# Mutations in an antibody Fv modelled against an AsnC/Lrp ligand-binding domain

The target was an AsnC/Lrp ligand-binding domain-containing transcription regulator from a Thorarchaeota archaeon.

Target sequence: MTVTAYILLNVEMSAQPAVLEALKKMEPIREVHIIFGAFDIIVKAEFEDNVHLGSFIVDELKSLEGVLEAQTNVCAADL

Starting Fv, with heavy (HC) and light (LC) chains each numbered sequentially: VH: QVQLVQSGAEVRKPGASTKVSCKASGYTFTSYPIHWVRQAPGQGLEWMGIILTKTGIATYAQKLQGRVTMTRDTSTSTVYMELSSLRSEDTAVYYCARILSSTKAQRDALAYWGQGTLVTVSS VL: QSVLTQPSSVSGTPGQRVTISCSGSSSNIGSNDVNWYQQLPGTAPKLLIYGNSNRASGVPDRFSGSKSGTSASLAISGLQSEDEADYYCAAYDNSLGEMVFGGGTKLTVL

The predicted pose of the binder on its target:
Amino acid sequence: MTVTAYILLNVEMSAQPAVLEALKKMEPIREVHIIFGAFDIIVKAEFEDNVHLGSFIVDELKSLEGVLEAQTNVCAADL
Amino acid sequence: QVQLVQSGAEVRKPGASTKVSCKASGYTFTSYPIHWVRQAPGQGLEWMGIILTKTGIATYAQKLQGRVTMTRDTSTSTVYMELSSLRSEDTAVYYCARILSSTKAQRDALAYWGQGTLVTVSS
Amino acid sequence: QSVLTQPSSVSGTPGQRVTISCSGSSSNIGSNDVNWYQQLPGTAPKLLIYGNSNRASGVPDRFSGSKSGTSASLAISGLQSEDEADYYCAAYDNSLGEMVFGGGTKLTVL
């Protein structure tokens, strides 16, 4: 029943430290890391189902000021 | 028609505090952070910090850590910058500023500026 | 001493092309976009260039920005007397976790 997603974020760079603080307080979030490359932050998050994931993306993550873009990668079922 | 309107000029003595306000209008206040930038007379621009207006979480330039506090009041769409233990070198024009838009192409591009608030620190 | 280095002054005559340099490091210009600001005397800064090379709304196409490695450059072609101002480069610095500005360049139009 658990859905795991890896969410890649681009942020306003001057807001990055504050966004990291905000992300670490969000219940679904398990890991938060600064990364280099096409994206600035990677987040590992766990949800009851895809509906809760979708609500979190829209209501919590994309509404957080300083977040410019979010790319959600839902983990496939384990083989 | 984004506008940032700041409080008026202040004169302070060394060791005092100053609190400058910046009232935002023309956009959704909680959708954009507010930056503070200062400029001493005849000198360049110095970034002071940023506040996330929705959460109230702020981070500050290392040089000012411990002396600066940024807060906001979402009901009045206003941010505040308080600088304590004032010194003569804190004499400056203090600006609030907002980014152009929330897109990757326009990262950290401060397009909207308040009119500036002169704070003079003198004995 | 500013993190980003600009010449303190540059001058030119009307119609000339001038450039203003901005030198940084891998932690700022080398990793992050450069923005440029124009400041006329007694006024707030005005965004001129964003994302290294994009002109802000209302900025004439005689203003251009570029970036190479850890340095950036603002070029002004067809110089006009109203271009006389202070110019600042800015970028986020990954090491400091802060936005940083150049020390500013006073452009004089002779």

All structures and binding effects came from computation rather than experiment.

## Variant 1

HC Y32F/L52Q with LC Y92D sharply lowered predicted affinity relative to the starting design, which remained the reference. No reliable pose emerged. HC L52 had rested on target A18, V19 and E65, and LC Y92 on target M13 and S14, so polar replacements may have weakened both patches. HC Y32 had only grazed the target.

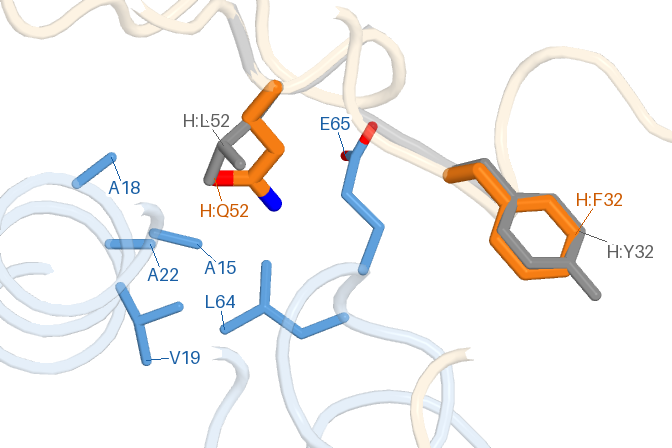
HC L52Q/Y32F overlaid on the reference pose near target A18, V19 and E65, with old side chains gray, new ones orange and target residues blue. Dashes in these pictures mark polar contacts in a single prediction; the text counts only contacts that most of the models share.

## Variant 2

HC T53P/K54R with LC G97S improved the modelled interface and became the reference. HC P53 packed against target E65 where threonine had hydrogen-bonded. HC R54 kept its backbone bond to E65 and traded a hydrogen bond with target S63 for one with the D59 backbone. LC 97 stayed peripheral. The individual contributions could not be separated.

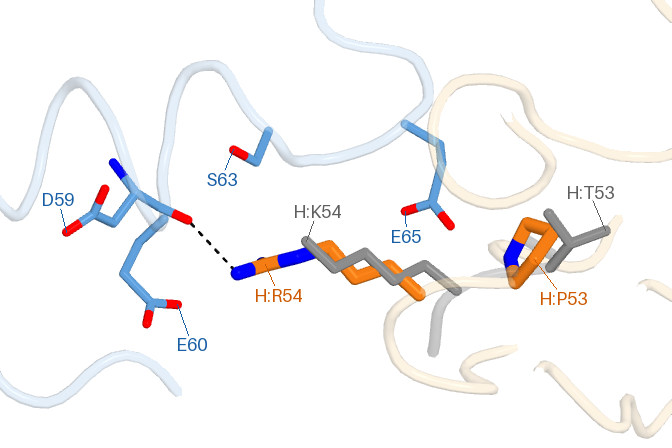
HC K54R/T53P with target D59, S63 and E65.

## Variant 3

HC S31L/P33K/S102G gave a far poorer predicted binder, with no dependable pose. HC S31 and S102 had made little contact, whereas HC P33 sat against target E65 and G66. A long lysine may not have fitted there, despite the nearby negative charge.

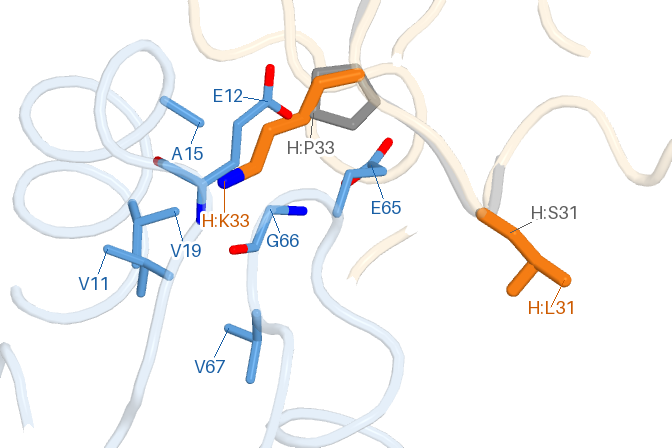
HC P33K/S31L overlaid on the reference pose near target E12, E65 and G66.

## Variant 4

With HC S31R/L52R/T103E, predicted affinity fell steeply and the complex could not be modelled reliably. Of the replaced residues, only HC L52 had packed substantially. Arginine there would bring bulk and charge against nonpolar target A18 and V19, a plausible mismatch.

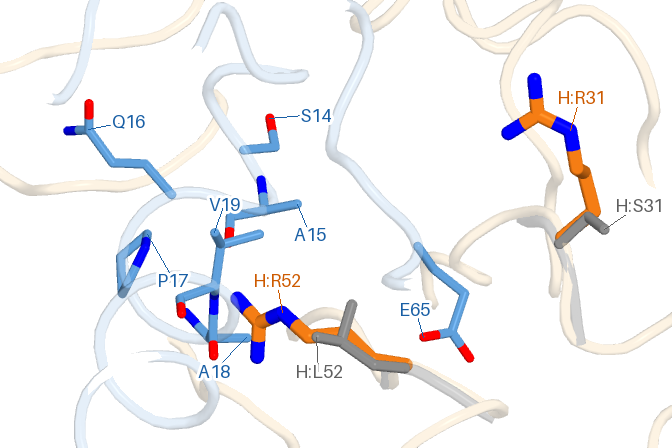
HC L52R/S31R overlaid on the reference pose near target A18, V19 and E65.

## Variant 5

HC R54L/D108G with LC N54Y was predicted to impair binding severely, leaving the pose uncertain. Leucine could not reproduce the side-chain hydrogen bonding of HC R54. Glycine removed the HC D108 carboxylate, which lay close to acidic target E12 but within a hydrogen-bond network at target M13 and S14. LC N54 had no persistent contact.

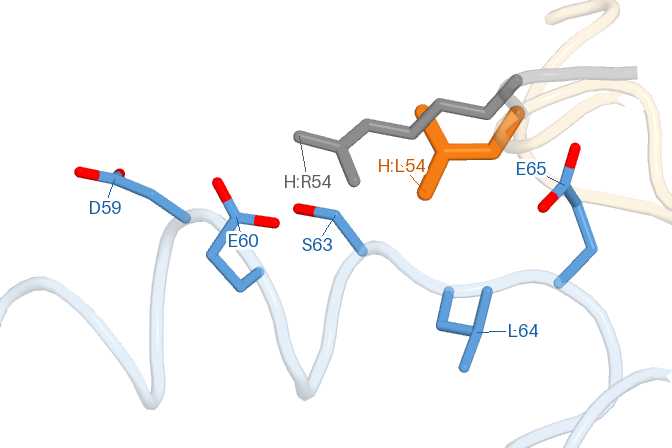
HC R54L overlaid on the reference pose near target D59, S63 and E65.

## Variant 6

HC I50L/L52V with LC Y92S was far inferior by the score and yielded no trustworthy pose. HC I50, HC L52 and LC Y92 had together covered target M13, S14, A15, A18 and V19. Reshaping one side chain and shortening the others probably loosened this packing.

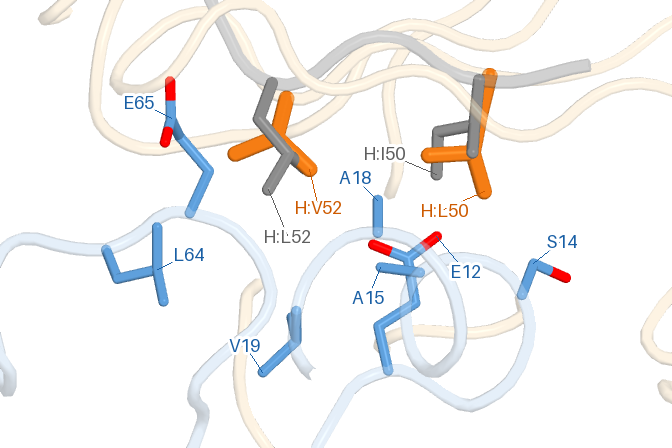
HC L52V/I50L overlaid on the reference pose near target S14, A15, A18 and V19.

## Variant 7

HC P53T/R54K/D108N caused a large fall in predicted affinity, and no pose was well defined. The first two mutations restored starting residues, which cast suspicion on HC D108N. The carboxylate's hydrogen bonds around target M13 and S14 may have outweighed any repulsion from target E12.

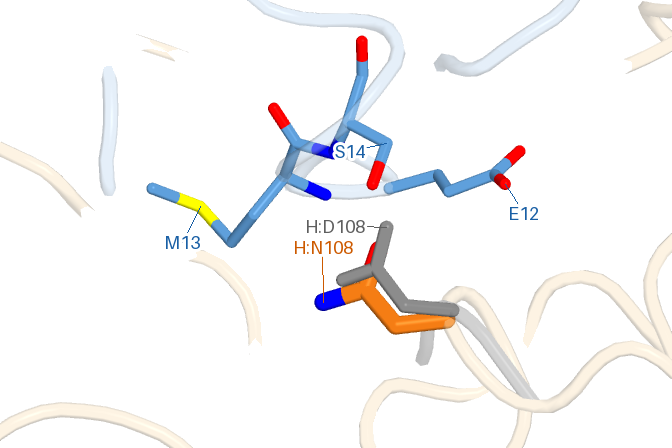
HC D108N overlaid on the reference pose near target E12, M13 and S14.

## Variant 8

HC I99R raised predicted affinity and was carried forward. Isoleucine had merely packed against target E12, whereas arginine formed a salt bridge with it. HC H35 lost its hydrogen bond to E12, and HC P33 shifted its contact from target E65 and G66 to E12. The gain belonged to this lone mutation and probably reflected charge pairing.

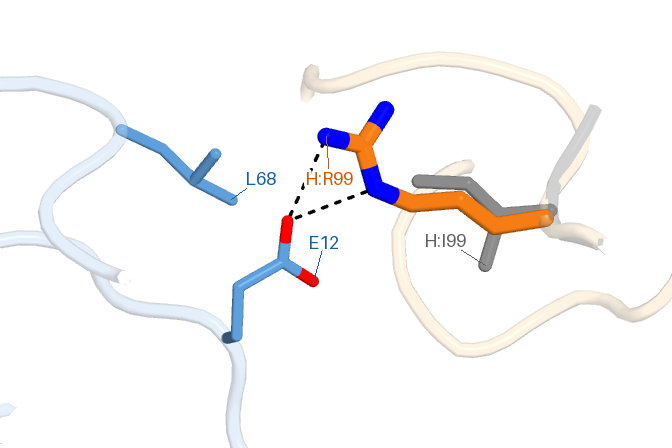
HC I99R with target E12 and L68, the earlier binder overlaid on the new pose.

## Variant 9

The modelled interface deteriorated with HC R54L and LC N32Y/S97R. HC L54 retained the backbone bond to target E65 but lost arginine's bond to the target S63 backbone. LC Y32 added packing on target M13, while LC R97 only brushed target P17, where serine had packed. The losses apparently outweighed the gains.

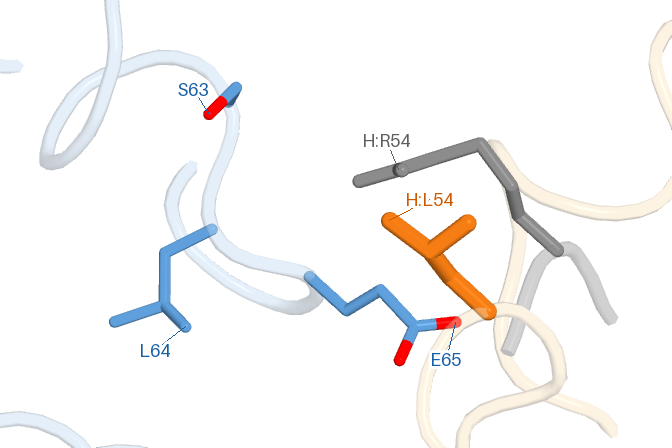
HC R54L with target S63, L64 and E65.

## Variant 10

HC P53E/R107Y with LC N32I was a much poorer predicted binder. HC R107 had formed a salt bridge with target D40, bonded to the V11 backbone and packed on M13 and L68; tyrosine kept none of these contacts. HC E53 also placed negative charge beside target E65. New packing of LC I32 on target M13 evidently did not compensate.

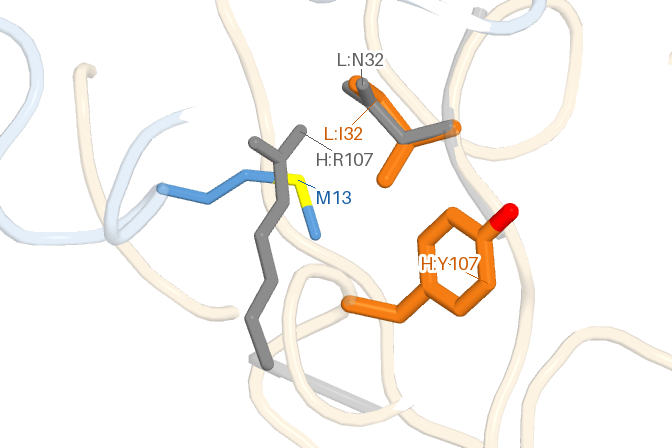
HC R107Y and LC N32I with target M13, the earlier binder overlaid on the new pose.

## Variant 11

Predicted affinity dropped markedly with HC R54F and LC A56P/N94S. HC F54 leaned on target S63 without hydrogen-bonding to it, LC 94 lost faint contacts with target M13 and F36, and LC 56 remained unengaged. Packing by HC W47 and LC S97 also disappeared. These modest changes did not fully explain so large a decline.

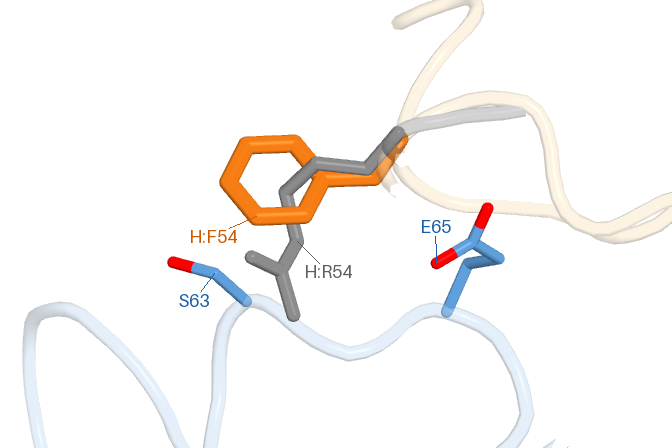
HC R54F with target S63 and E65, the earlier binder overlaid on the new pose.

## Variant 12

HC P33I/R99P/R107Y was predicted to impair binding greatly and produced no credible pose. It removed the salt bridges from HC R99 to target E12 and from HC R107 to target D40, a likely cause. HC P33, which had packed on E12, was also enlarged.

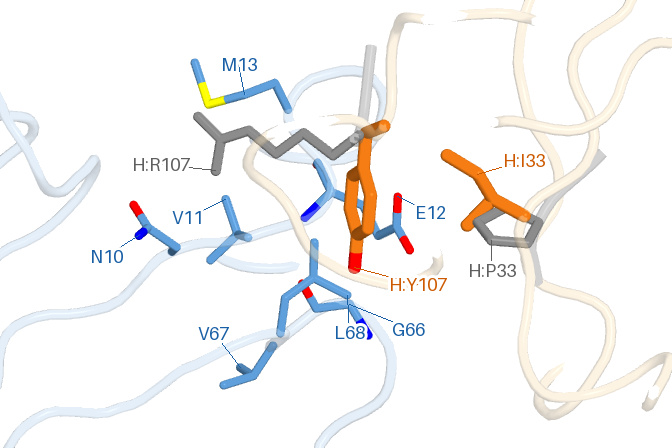
HC R107Y/P33I overlaid on the reference pose near target V11, E12, M13 and L68.

## Variant 13

HC R54K/T55V/S101G was a better predicted binder and became the reference. HC K54 hydrogen-bonded to target S63 and kept the backbone bond to E65. HC V55 exchanged threonine's hydrogen bonds with E65 for nonpolar packing on target L64. HC 101 made no lasting contact before or after, although glycine may have altered the loop's shape. HC P33 regained target E65 and G66, and HC H35 its bond to E12. No mutation could be credited alone.

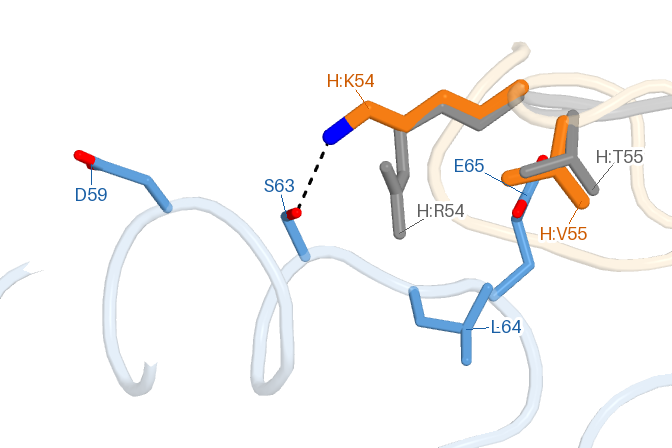
HC R54K/T55V with target S63, L64 and E65, the earlier binder overlaid on the new pose.

## Variant 14

HC A105E with LC N32Y/N94D left predicted affinity essentially unchanged, and the reference was kept. LC Y32 packed on target M13, which asparagine had only skimmed. LC D94 remained marginal near target F36, and HC 105 stayed out of contact. The extra packing brought no evident net benefit.

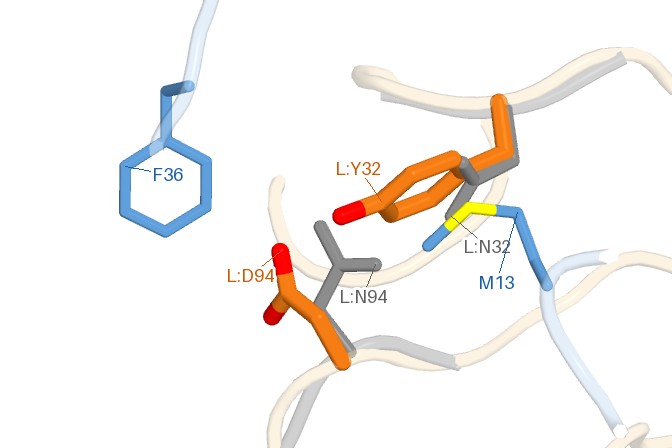
LC N32Y/N94D with target M13 and F36.

## Variant 15

HC L52V/I57T/R107H was much inferior by the score, with an unresolved pose. HC L52 and I57 had covered the target helix at A18, V19, E21 and A22, which smaller residues would probably fill less well. Histidine, shorter and mostly neutral, was unlikely to preserve the salt bridge from HC R107 to target D40.

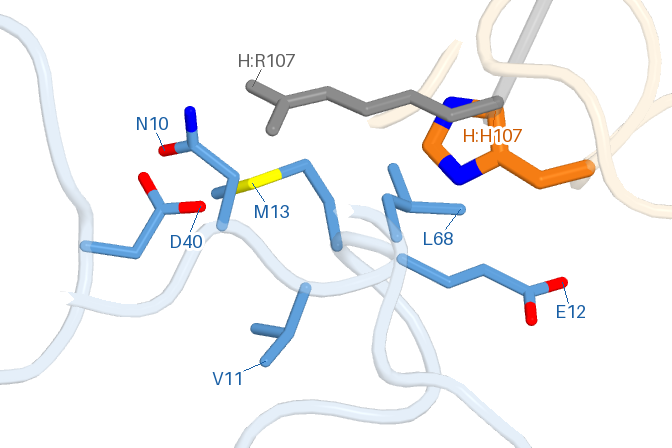
HC R107H with target V11, M13, D40 and L68.

## Variant 16

The modelled interface deteriorated greatly with HC Y32D/K54R and LC Y92E. LC E92 kept the packing on target M13 and S14 and added hydrogen bonds to S14, but brought negative charge close to target E12. HC D32, like tyrosine, scarcely contacted target E65, and HC P33 and I50 lost some packing. HC R54, tolerated earlier, remained hydrogen-bonded, so the added acids were the likelier cause.

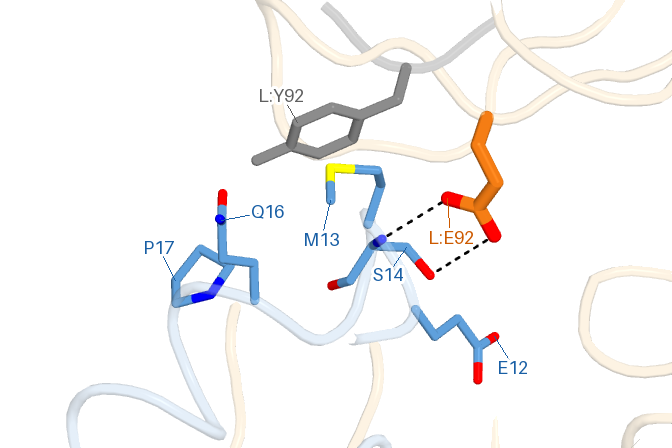
LC Y92E with target E12, M13 and S14.

## Final design and target preferences

Variant 13 was the best overall, a far better predicted binder than the start, with a confidently modelled interface. It carried HC T53P/T55V/I99R/S101G and LC G97S, with HC 54 back at lysine.

Final sequence: VH: QVQLVQSGAEVRKPGASTKVSCKASGYTFTSYPIHWVRQAPGQGLEWMGIILPKVGIATYAQKLQGRVTMTRDTSTSTVYMELSSLRSEDTAVYYCARRLGSTKAQRDALAYWGQGTLVTVSS VL: QSVLTQPSSVSGTPGQRVTISCSGSSSNIGSNDVNWYQQLPGTAPKLLIYGNSNRASGVPDRFSGSKSGTSASLAISGLQSEDEADYYCAAYDNSLSEMVFGGGTKLTVL

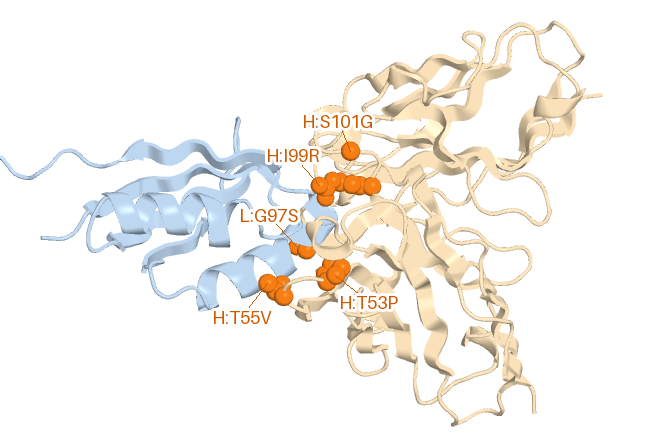
The final complex, with the target pale blue, the binder pale orange and side chains differing from the start as orange spheres.

The predictions favored arginines at HC 99 and 107, paired with target E12 and D40, and lysine or arginine at HC 54, hydrogen-bonding near target S63. They also favored nonpolar packing by HC I50, L52 and I57 along the target helix, LC Y92 on target M13 and S14, and HC D108 bonding to the M13 backbone. Compact HC P33, P53 and V55 suited the target's L64–G66 loop. Only HC I99R was tested alone, so the other preferences were inferred from combinations.

The predictions argued against shrinking or adding polarity to the packing residues, enlarging HC 33, replacing HC R107 or D108, placing hydrophobic residues at HC 54, and introducing acids beside target E12 or E65.